The site on the propanediol utilization protein PduV poses a mixed chemical problem: a helix with exposed nonpolar side chains, bordered by arginines, lysines and an aspartate. A binder has to cover that greasy surface while leaving the nearby charges with either water or a partner.

The target sequence is: MKKLMLIGAVGSGKTTFVQAMMKASLKYKKTQAMEYYDTIIDTPGEYLESRRYNNALIVASCDCHMVLLFQDASSKNCLFSPNFASVFMKPVIGIVTKIDEEIKDIDYAKDCLTLAGAKKIFEISATKGLGLEELEDFLE

The starting design, a helical minibinder of 72 residues, is: ENEEEDEMIKRYLRILRDILRERGREQPIEEREYLLRVTRQMLAEVENDEEMKQLAKEIIEELEKLIKEARN

Computed backbone of the complex, before any changes:
Amino acid sequence: MKKLMLIGAVGSGKTTFVQAMMKASLKYKKTQAMEYYDTIIDTPGEYLESRRYNNALIVASCDCHMVLLFQDASSKNCLFSPNFASVFMKPVIGIVTKIDEEIKDIDYAKDCLTLAGAKKIFEISATKGLGLEELEDFLE
Amino acid sequence: ENEEEDEMIKRYLRILRDILRERGREQPIEEREYLLRVTRQMLAEVENDEEMKQLAKEIIEELEKLIKEARN
Repeated sequence: MKKLMLIGAVGSGKTTFVQAMMKASLKYKKTQAMEYYDTIIDTPGEYLESRRYNNALIVASCDCHMVLLFQDASSKNCLFSPNFASVFMKPVIGIVTKIDEEIKDIDYAKDCLTLAGAKKIFEISATKGLGLEELEDFLE
Repeated sequence: ENEEEDEMIKRYLRILRDILRERGREQPIEEREYLLRVTRQMLAEVENDEEMKQLAKEIIEELEKLIKEARN
């Protein structure tokens, strides 16, 4: 069972993602319960520019298998600075959320996560169930 | 601002401390060494938060112990 550390702005879909993944896991794998380590990073810009806060994130990642960076497709700004992912000794992937929103820019969100250093990027809508199967297959 | 950040940092330090005490041997040695460097930086930067200082010192002690055991 993989433990995941989720980083993103408040309302970027992290909680909904966890609920959707747990629901899919129960539907397909009756003998295993998925456990997700959910560390929510809430304030854009200010905290992510703080070395003290980033050191705390490194500390928090010690028990996780993988770090997931969440970027809202409707956001006009990159949440994460370039090379943000480089401080972690765990694999880091990117999650573009809210791809079903009317006003969005999925390519921009992917560029943000690529610049942050995410090795692989998935596009999802947890509320509509879009993209979850591909991500679940990758996380197995 | 700083108070909210400090409380978040302390929450993460408590989590790390508990993990090291229960499962610290399951971490690769390289990760333990990196965490030691990071935690020492955090301790050096703490000014007036005695709880944060104590948490960082406890984590450093656990990591030093775990690293010595791995080199045995």

All structures and effects here are computed, so each ranking reflects a predicted interface and not a laboratory measurement. Each mutant is built on the current lead and compared with it. Swaps are always in the binder, and target residues are marked as such.

## Mutant 1: M42→N

The M42→N swap in helix 2 ranks far lower than the starting design. Methionine lies against target N55 and A56, whereas the asparagine mutant has no reliably predicted binding position. A short polar amide is probably a poor substitute for that nonpolar cover.

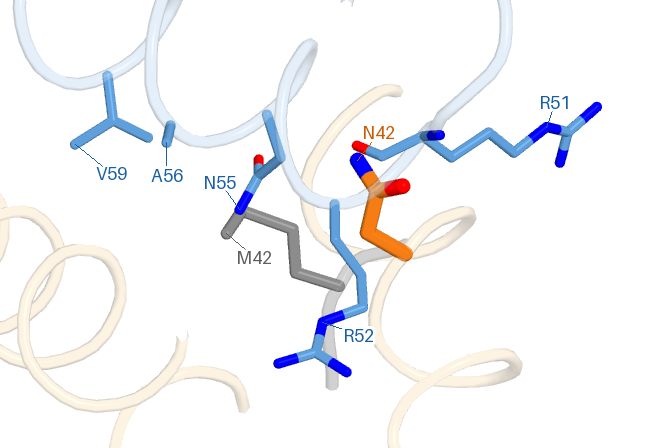
M42→N near target N55 and A56, with the old side chain gray, the new one orange and target residues blue. In every panel, a dashed line is a polar contact in that particular model; a bond that most other predictions lack is treated as absent in the text.

## Mutant 2: I19→R

Swapping I19→R in helix 1 leaves the ranking about level and is not kept. Isoleucine rests against target C62 and D63, which arginine only grazes. Binder I15 picks up a contact with target D63, perhaps offsetting the loss.

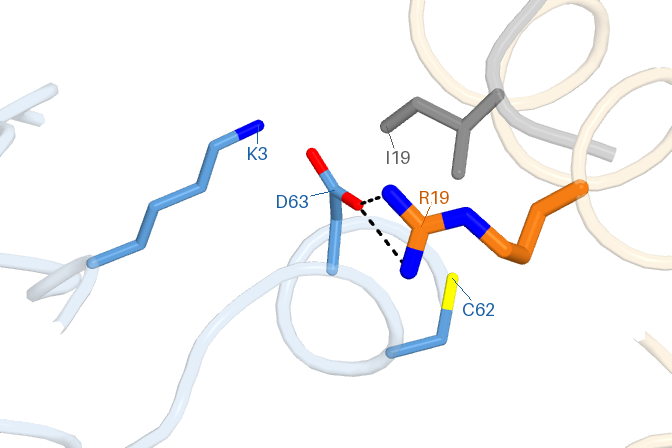
I19→R beside target K3, C62 and D63.

## Mutant 3: E5→D

E5→D, early in helix 1, makes little difference to predicted binding, so the lead stands. Glutamate touches target Y47 and Y53, hydrogen-bonds to target S50 and forms a salt bridge with target R52. The shorter aspartate gives up nearly all of this, suggesting that these contacts add little overall.

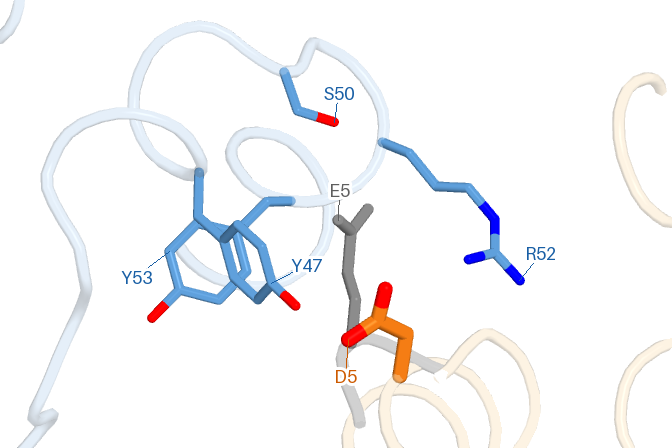
E5→D with target Y47, S50, R52 and Y53.

## Mutant 4: E31→R, L35→R, V38→A

Together, E31→R, L35→R and V38→A in helix 2 are predicted to weaken binding sharply. In the lead, E31 pairs with target K90, while L35 and V38 cover the surface around target I58. The mutant cannot be placed with confidence. Charge reversal and lost nonpolar packing are both plausible causes.

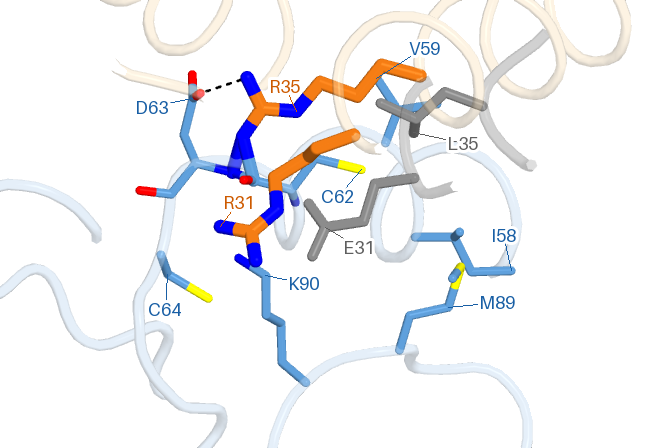
L35→R and E31→R near target I58, V59, C62, M89 and K90.

## Mutant 5: R23→K

With R23→K in helix 1, the design ranks about the same, and arginine stays. Both side chains form a salt bridge with target D63 and sit near the like charge of target K3, so either cation seems to serve.

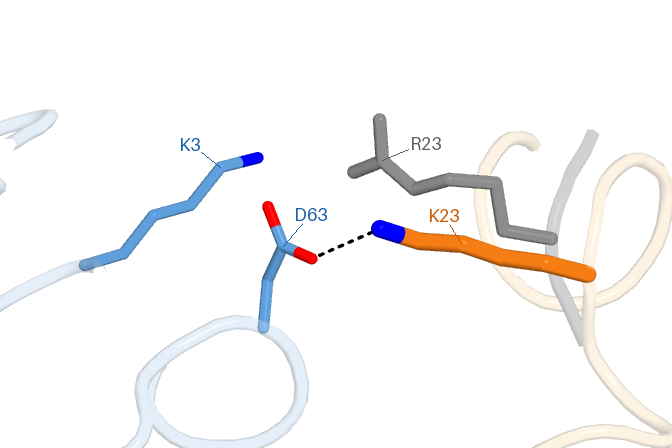
R23→K with target K3 and D63.

## Mutant 6: Q27→I

The loop swap Q27→I ranks higher and becomes the current lead. Glutamine's hydrogen bond to the backbone of target C62 disappears, and isoleucine finds no consistent partner. Elsewhere, binder Y34 gains contact with target V87 and binder M42 with target V59, while helix 1 sheds some contacts. A small shift in seating may be responsible, since the local contacts do not explain the gain.

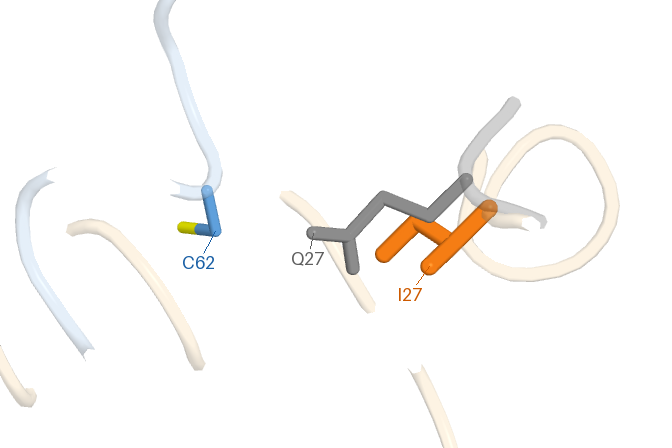
Q27→I beside target C62.

## Mutant 7: N2→Y, E5→Q, L13→V

Combining N2→Y, E5→Q and L13→V drops the design far below the current lead. Beforehand, N2 hydrogen-bonds to target Y47, E5 pairs with target R52 and L13 brushes target V59. No dependable complex emerges afterward, and the loss cannot be assigned to one swap.

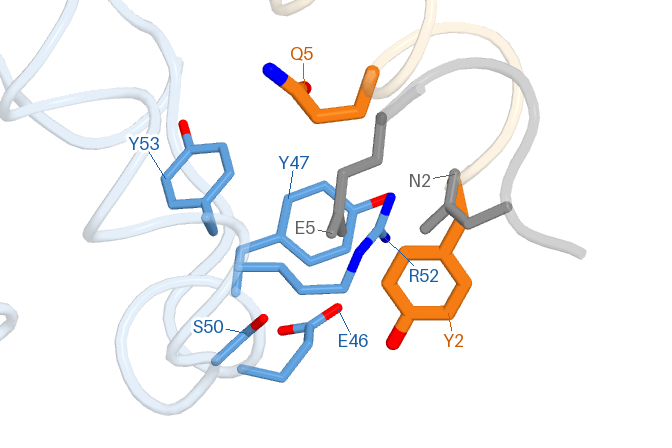
E5→Q and N2→Y laid onto the earlier design's pose, near target Y47, S50, R52 and Y53.

## Mutant 8: I9→Y, Y12→I, E30→V

The mutant carrying I9→Y, Y12→I and E30→V ranks far lower. In the lead, I9 and Y12 of helix 1 meet at target A56, and E30 of helix 2 touches target M89. Redistributing bulk around that small alanine may spoil the fit, but the mutant's placement is too uncertain to tell.

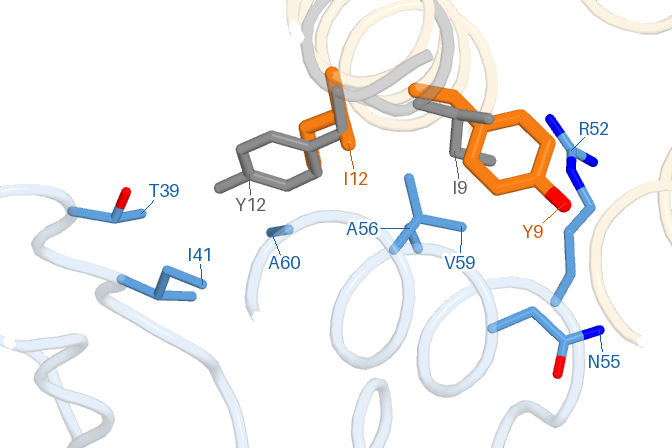
Y12→I and I9→Y near target I41, R52, A56 and A60.

## Mutant 9: Y12→L

On its own, Y12→L is predicted to weaken binding greatly. Leucine retains tyrosine's contacts with target A56 and A60 and even adds target L57, but helix 2 loses contacts with target N55, I58 and V87. The tyrosine may help seat the whole binder in a way that a smaller aliphatic group cannot.

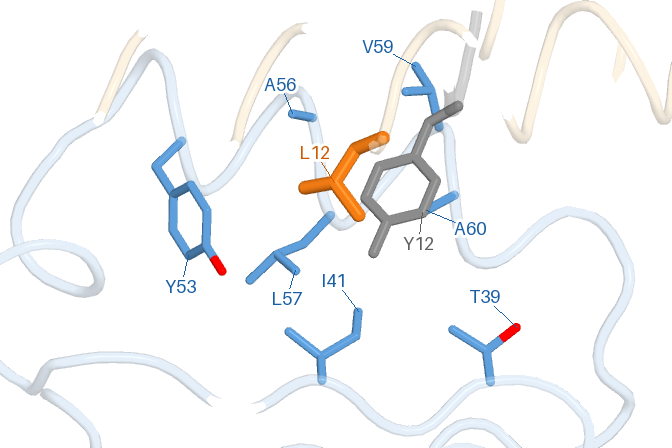
Y12→L among target I41, Y53, A56, L57 and A60.

## Mutant 10: I9→M, Y34→E, V38→R

I9→M, Y34→E and V38→R together rank far lower. The original residues all provide packing: I9 against target R52 and A56, Y34 against target I58, V87 and M89, and V38 against target N55 and I58. The mutant has no trustworthy docked arrangement, possibly because two new charges would face largely nonpolar surface.

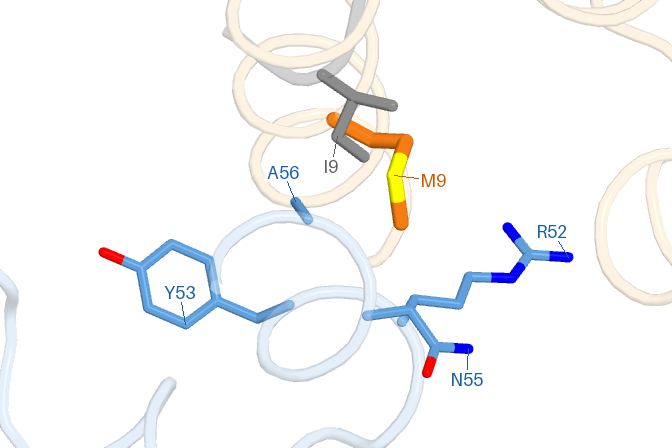
I9→M with target R52, Y53, N55 and A56.

## Mutant 11: N2→D

Predicted binding is essentially unchanged by N2→D, near the binder's amino terminus, and the swap is not carried forward. Aspartate loses asparagine's hydrogen bond to target Y47 without replacing it, so that bond appears dispensable.

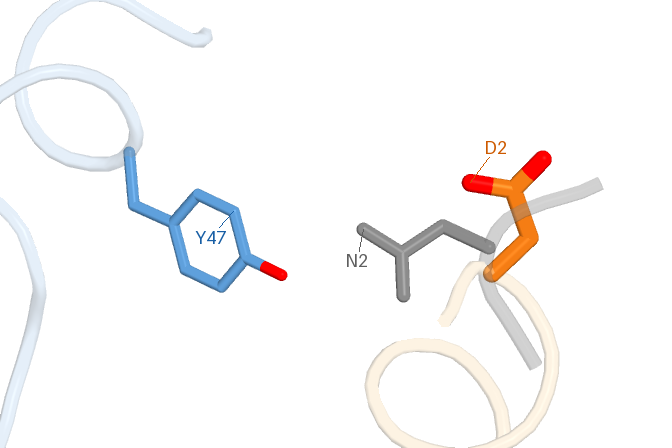
N2→D beside target Y47.

## Mutant 12: Y34→D

Y34→D in helix 2 ranks lower than the current lead. Tyrosine spans target I58, V87 and M89 and hydrogen-bonds to the backbone of target V87. Aspartate reaches only the methionine, and is probably too short and too polar for this patch.

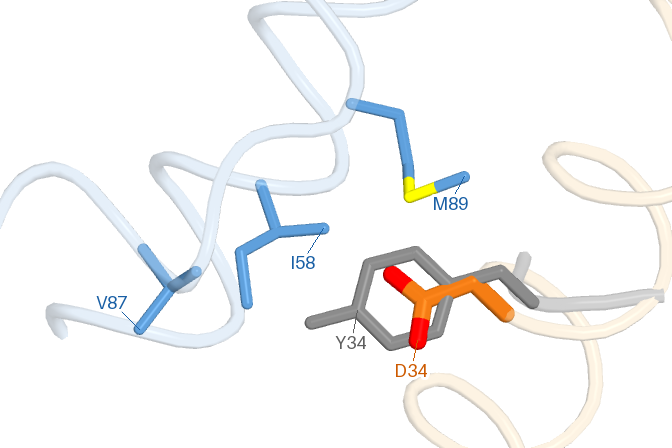
Y34→D with target I58, V87 and M89.

## Mutant 13: D6→Y, R23→K, Q41→N

Making D6→Y, R23→K and Q41→N at once is predicted to weaken binding severely. The lead has salt bridges from D6 to target R52 and from R23 to target D63, plus a hydrogen bond from Q41 to target N55. The mutant's contacts cannot be read reliably. Since R23→K alone is neutral in the starting design, suspicion falls on the other swaps or the combination.

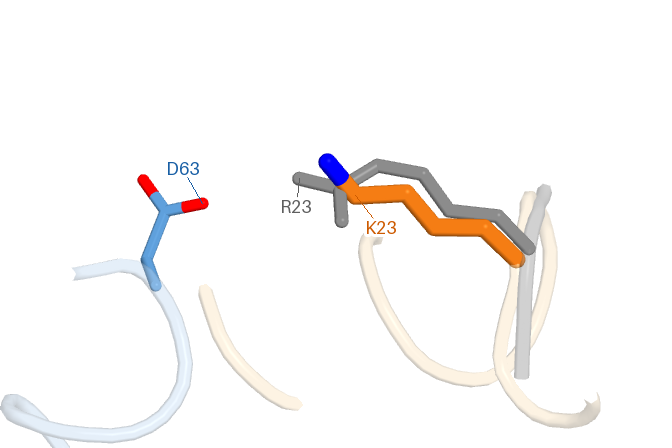
R23→K beside target D63.

## Mutant 14: L16→A

L16→A in helix 1 is predicted to strengthen binding, and it joins Q27→I in the current lead. Leucine touches target V59 and C62, whereas alanine keeps only the valine. Binder E4 and E5 gain contacts with target Y47, although a few others lapse. A smaller side chain may let helix 1 settle more comfortably against the target helix.

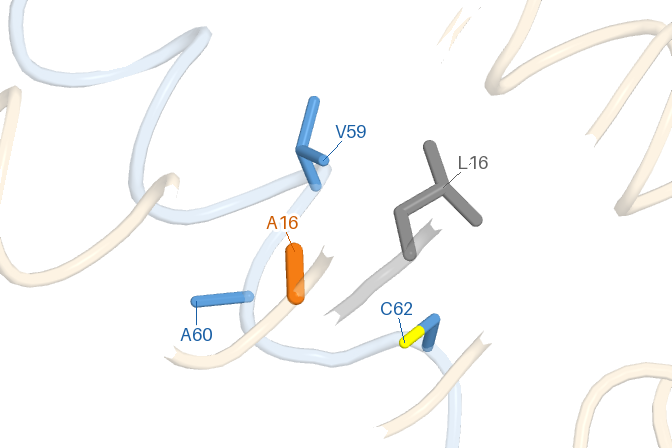
L16→A facing target V59, A60 and C62.

## Mutant 15: I19→A, E22→K, I27→V

The set I19→A, E22→K and I27→V ranks far higher, and all three pass into the current lead. Alanine at 19 keeps target D63 but lets go of target C62. The isoleucine at 27, by now resting on that cysteine, becomes a valine that only skims it. Position 22 has no lasting target contact either way.

Elsewhere, binder R11 gains a hydrogen bond to the backbone of target I40, and binder V38 reaches target V59. Less bulk near the cysteine could improve the fit, though the charge change may also matter and no swap is isolated.

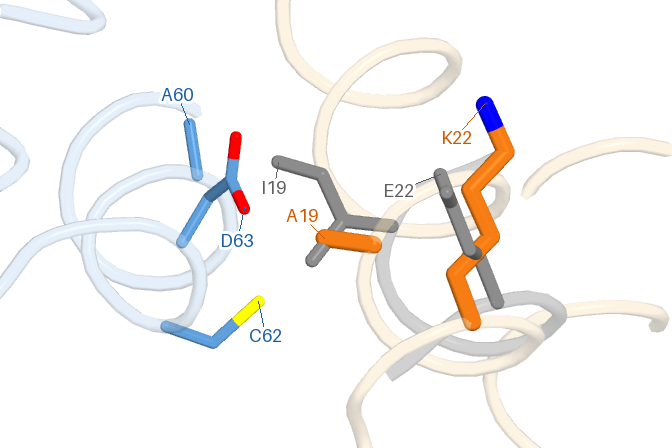
I19→A and E22→K with target A60, C62 and D63.

## Mutant 16: M8→I, I9→Y, V38→H

With M8→I, I9→Y and V38→H, the design ranks far lower. Position 8 loses its hold on target Y47 and Y53, and position 9 no longer touches target R52. Histidine at 38 adds a hydrogen bond to target N55 and trades target V59 for I58. Binder E5 also loses its salt bridge, so loosening at the start of helix 1 is a possible cause.

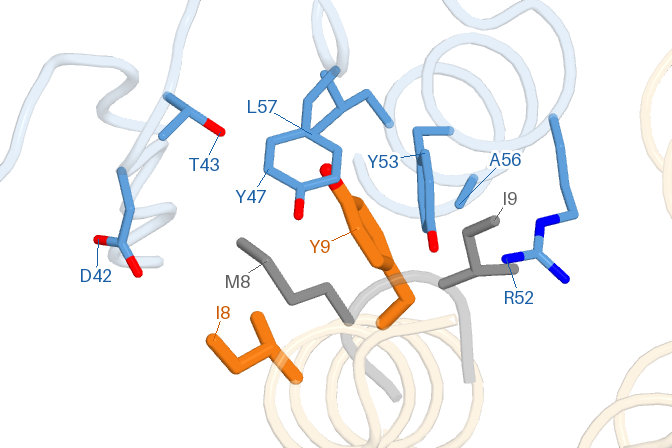
I9→Y and M8→I near target Y47, R52, Y53 and A56.

## Mutant 17: R11→Y, A16→G, R23→K

The helix 1 swaps R11→Y, A16→G and R23→K roughly tie with the current lead and are not adopted. Tyrosine forfeits the backbone bond to target I40, glycine scarcely reaches target V59, and lysine preserves the salt bridge with target D63. New packing by binder L13 and I15 may make up the difference.

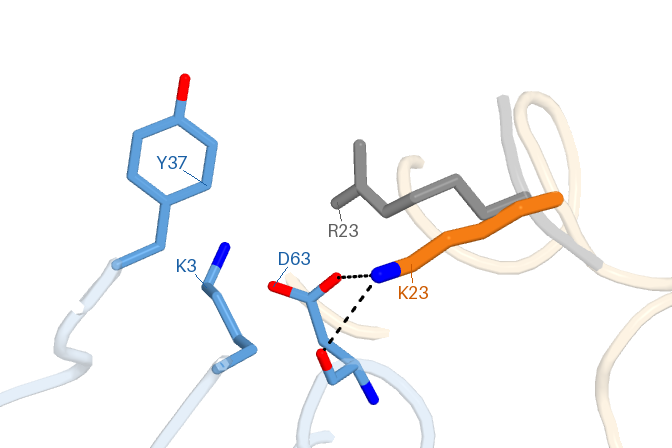
R23→K with target K3, Y37 and D63.

## Mutant 18: A16→M

A large predicted weakening of binding follows from A16→M. Methionine keeps alanine's contact with target V59 and adds target C62, much like the earlier leucine, while binder I59 in helix 3 loses its contact with target V59. A long side chain here probably props the helices apart, even though it touches more of the target.

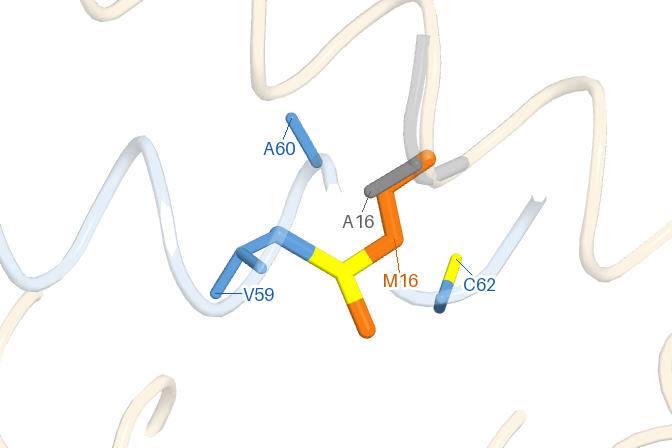
A16→M facing target V59, A60 and C62.

## Mutant 19: R25→K

R25→K in helix 1 ranks about level with the current lead, which is retained. Neither side chain engages the target steadily, and the positive charge is conserved.

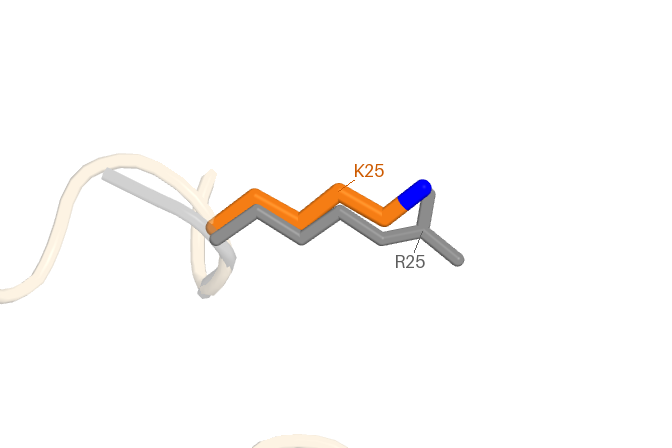
R25→K, with no target residue close enough to be drawn.

## The best design and what the target favors

Mutant 15 is the best overall and ranks far higher than the start, from which it differs by L16→A, I19→A, E22→K and Q27→V. Its interface is predicted with confidence.

Its sequence is: ENEEEDEMIKRYLRIARDALRKRGREVPIEEREYLLRVTRQMLAEVENDEEMKQLAKEIIEELEKLIKEARN

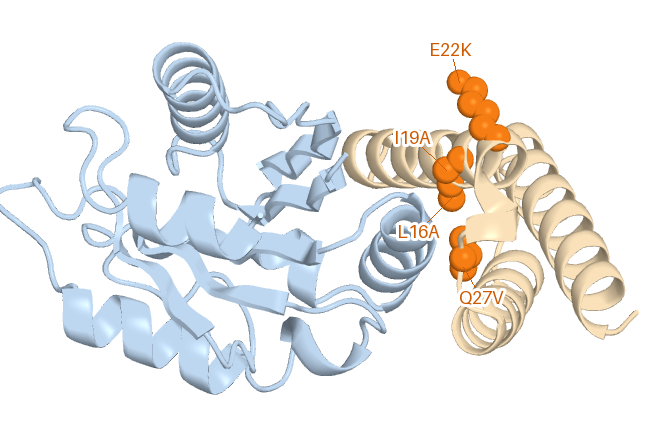
The whole final complex, with the target pale blue, the binder pale orange and side chains that differ from the start as orange spheres.

The predictions favor a binder that lays two helices over the target's nonpolar stretch from A56 to C62. Single swaps give the clearest support to three binder positions: tyrosine at 12 over target A56, tyrosine at 34 against target I58 and M89, and a long nonpolar methionine at 42 beside target N55 and A56. Binder M8, I9, L35 and V38 complete this hydrophobic face, although their evidence comes only from combined swaps.

Near target V59 and C62, small side chains are favored. Alanine at binder position 16 outranks both leucine and methionine, while alanine at 19 and valine at 27 are supported as a group with lysine at 22. Around the rim, the modelled complex pairs binder D6 with target R52, binder E31 with target K90 and binder E45 with target R51, and either arginine or lysine at 23 can meet target D63. Binder positions 2, 5 and 25 tolerate conservative swaps.

The predictions argue against bulk at 16, leucine in place of the ring at 12, and short polar residues at 34 or 42. Less directly, they also disfavor placing charges on the nonpolar face of helix 2.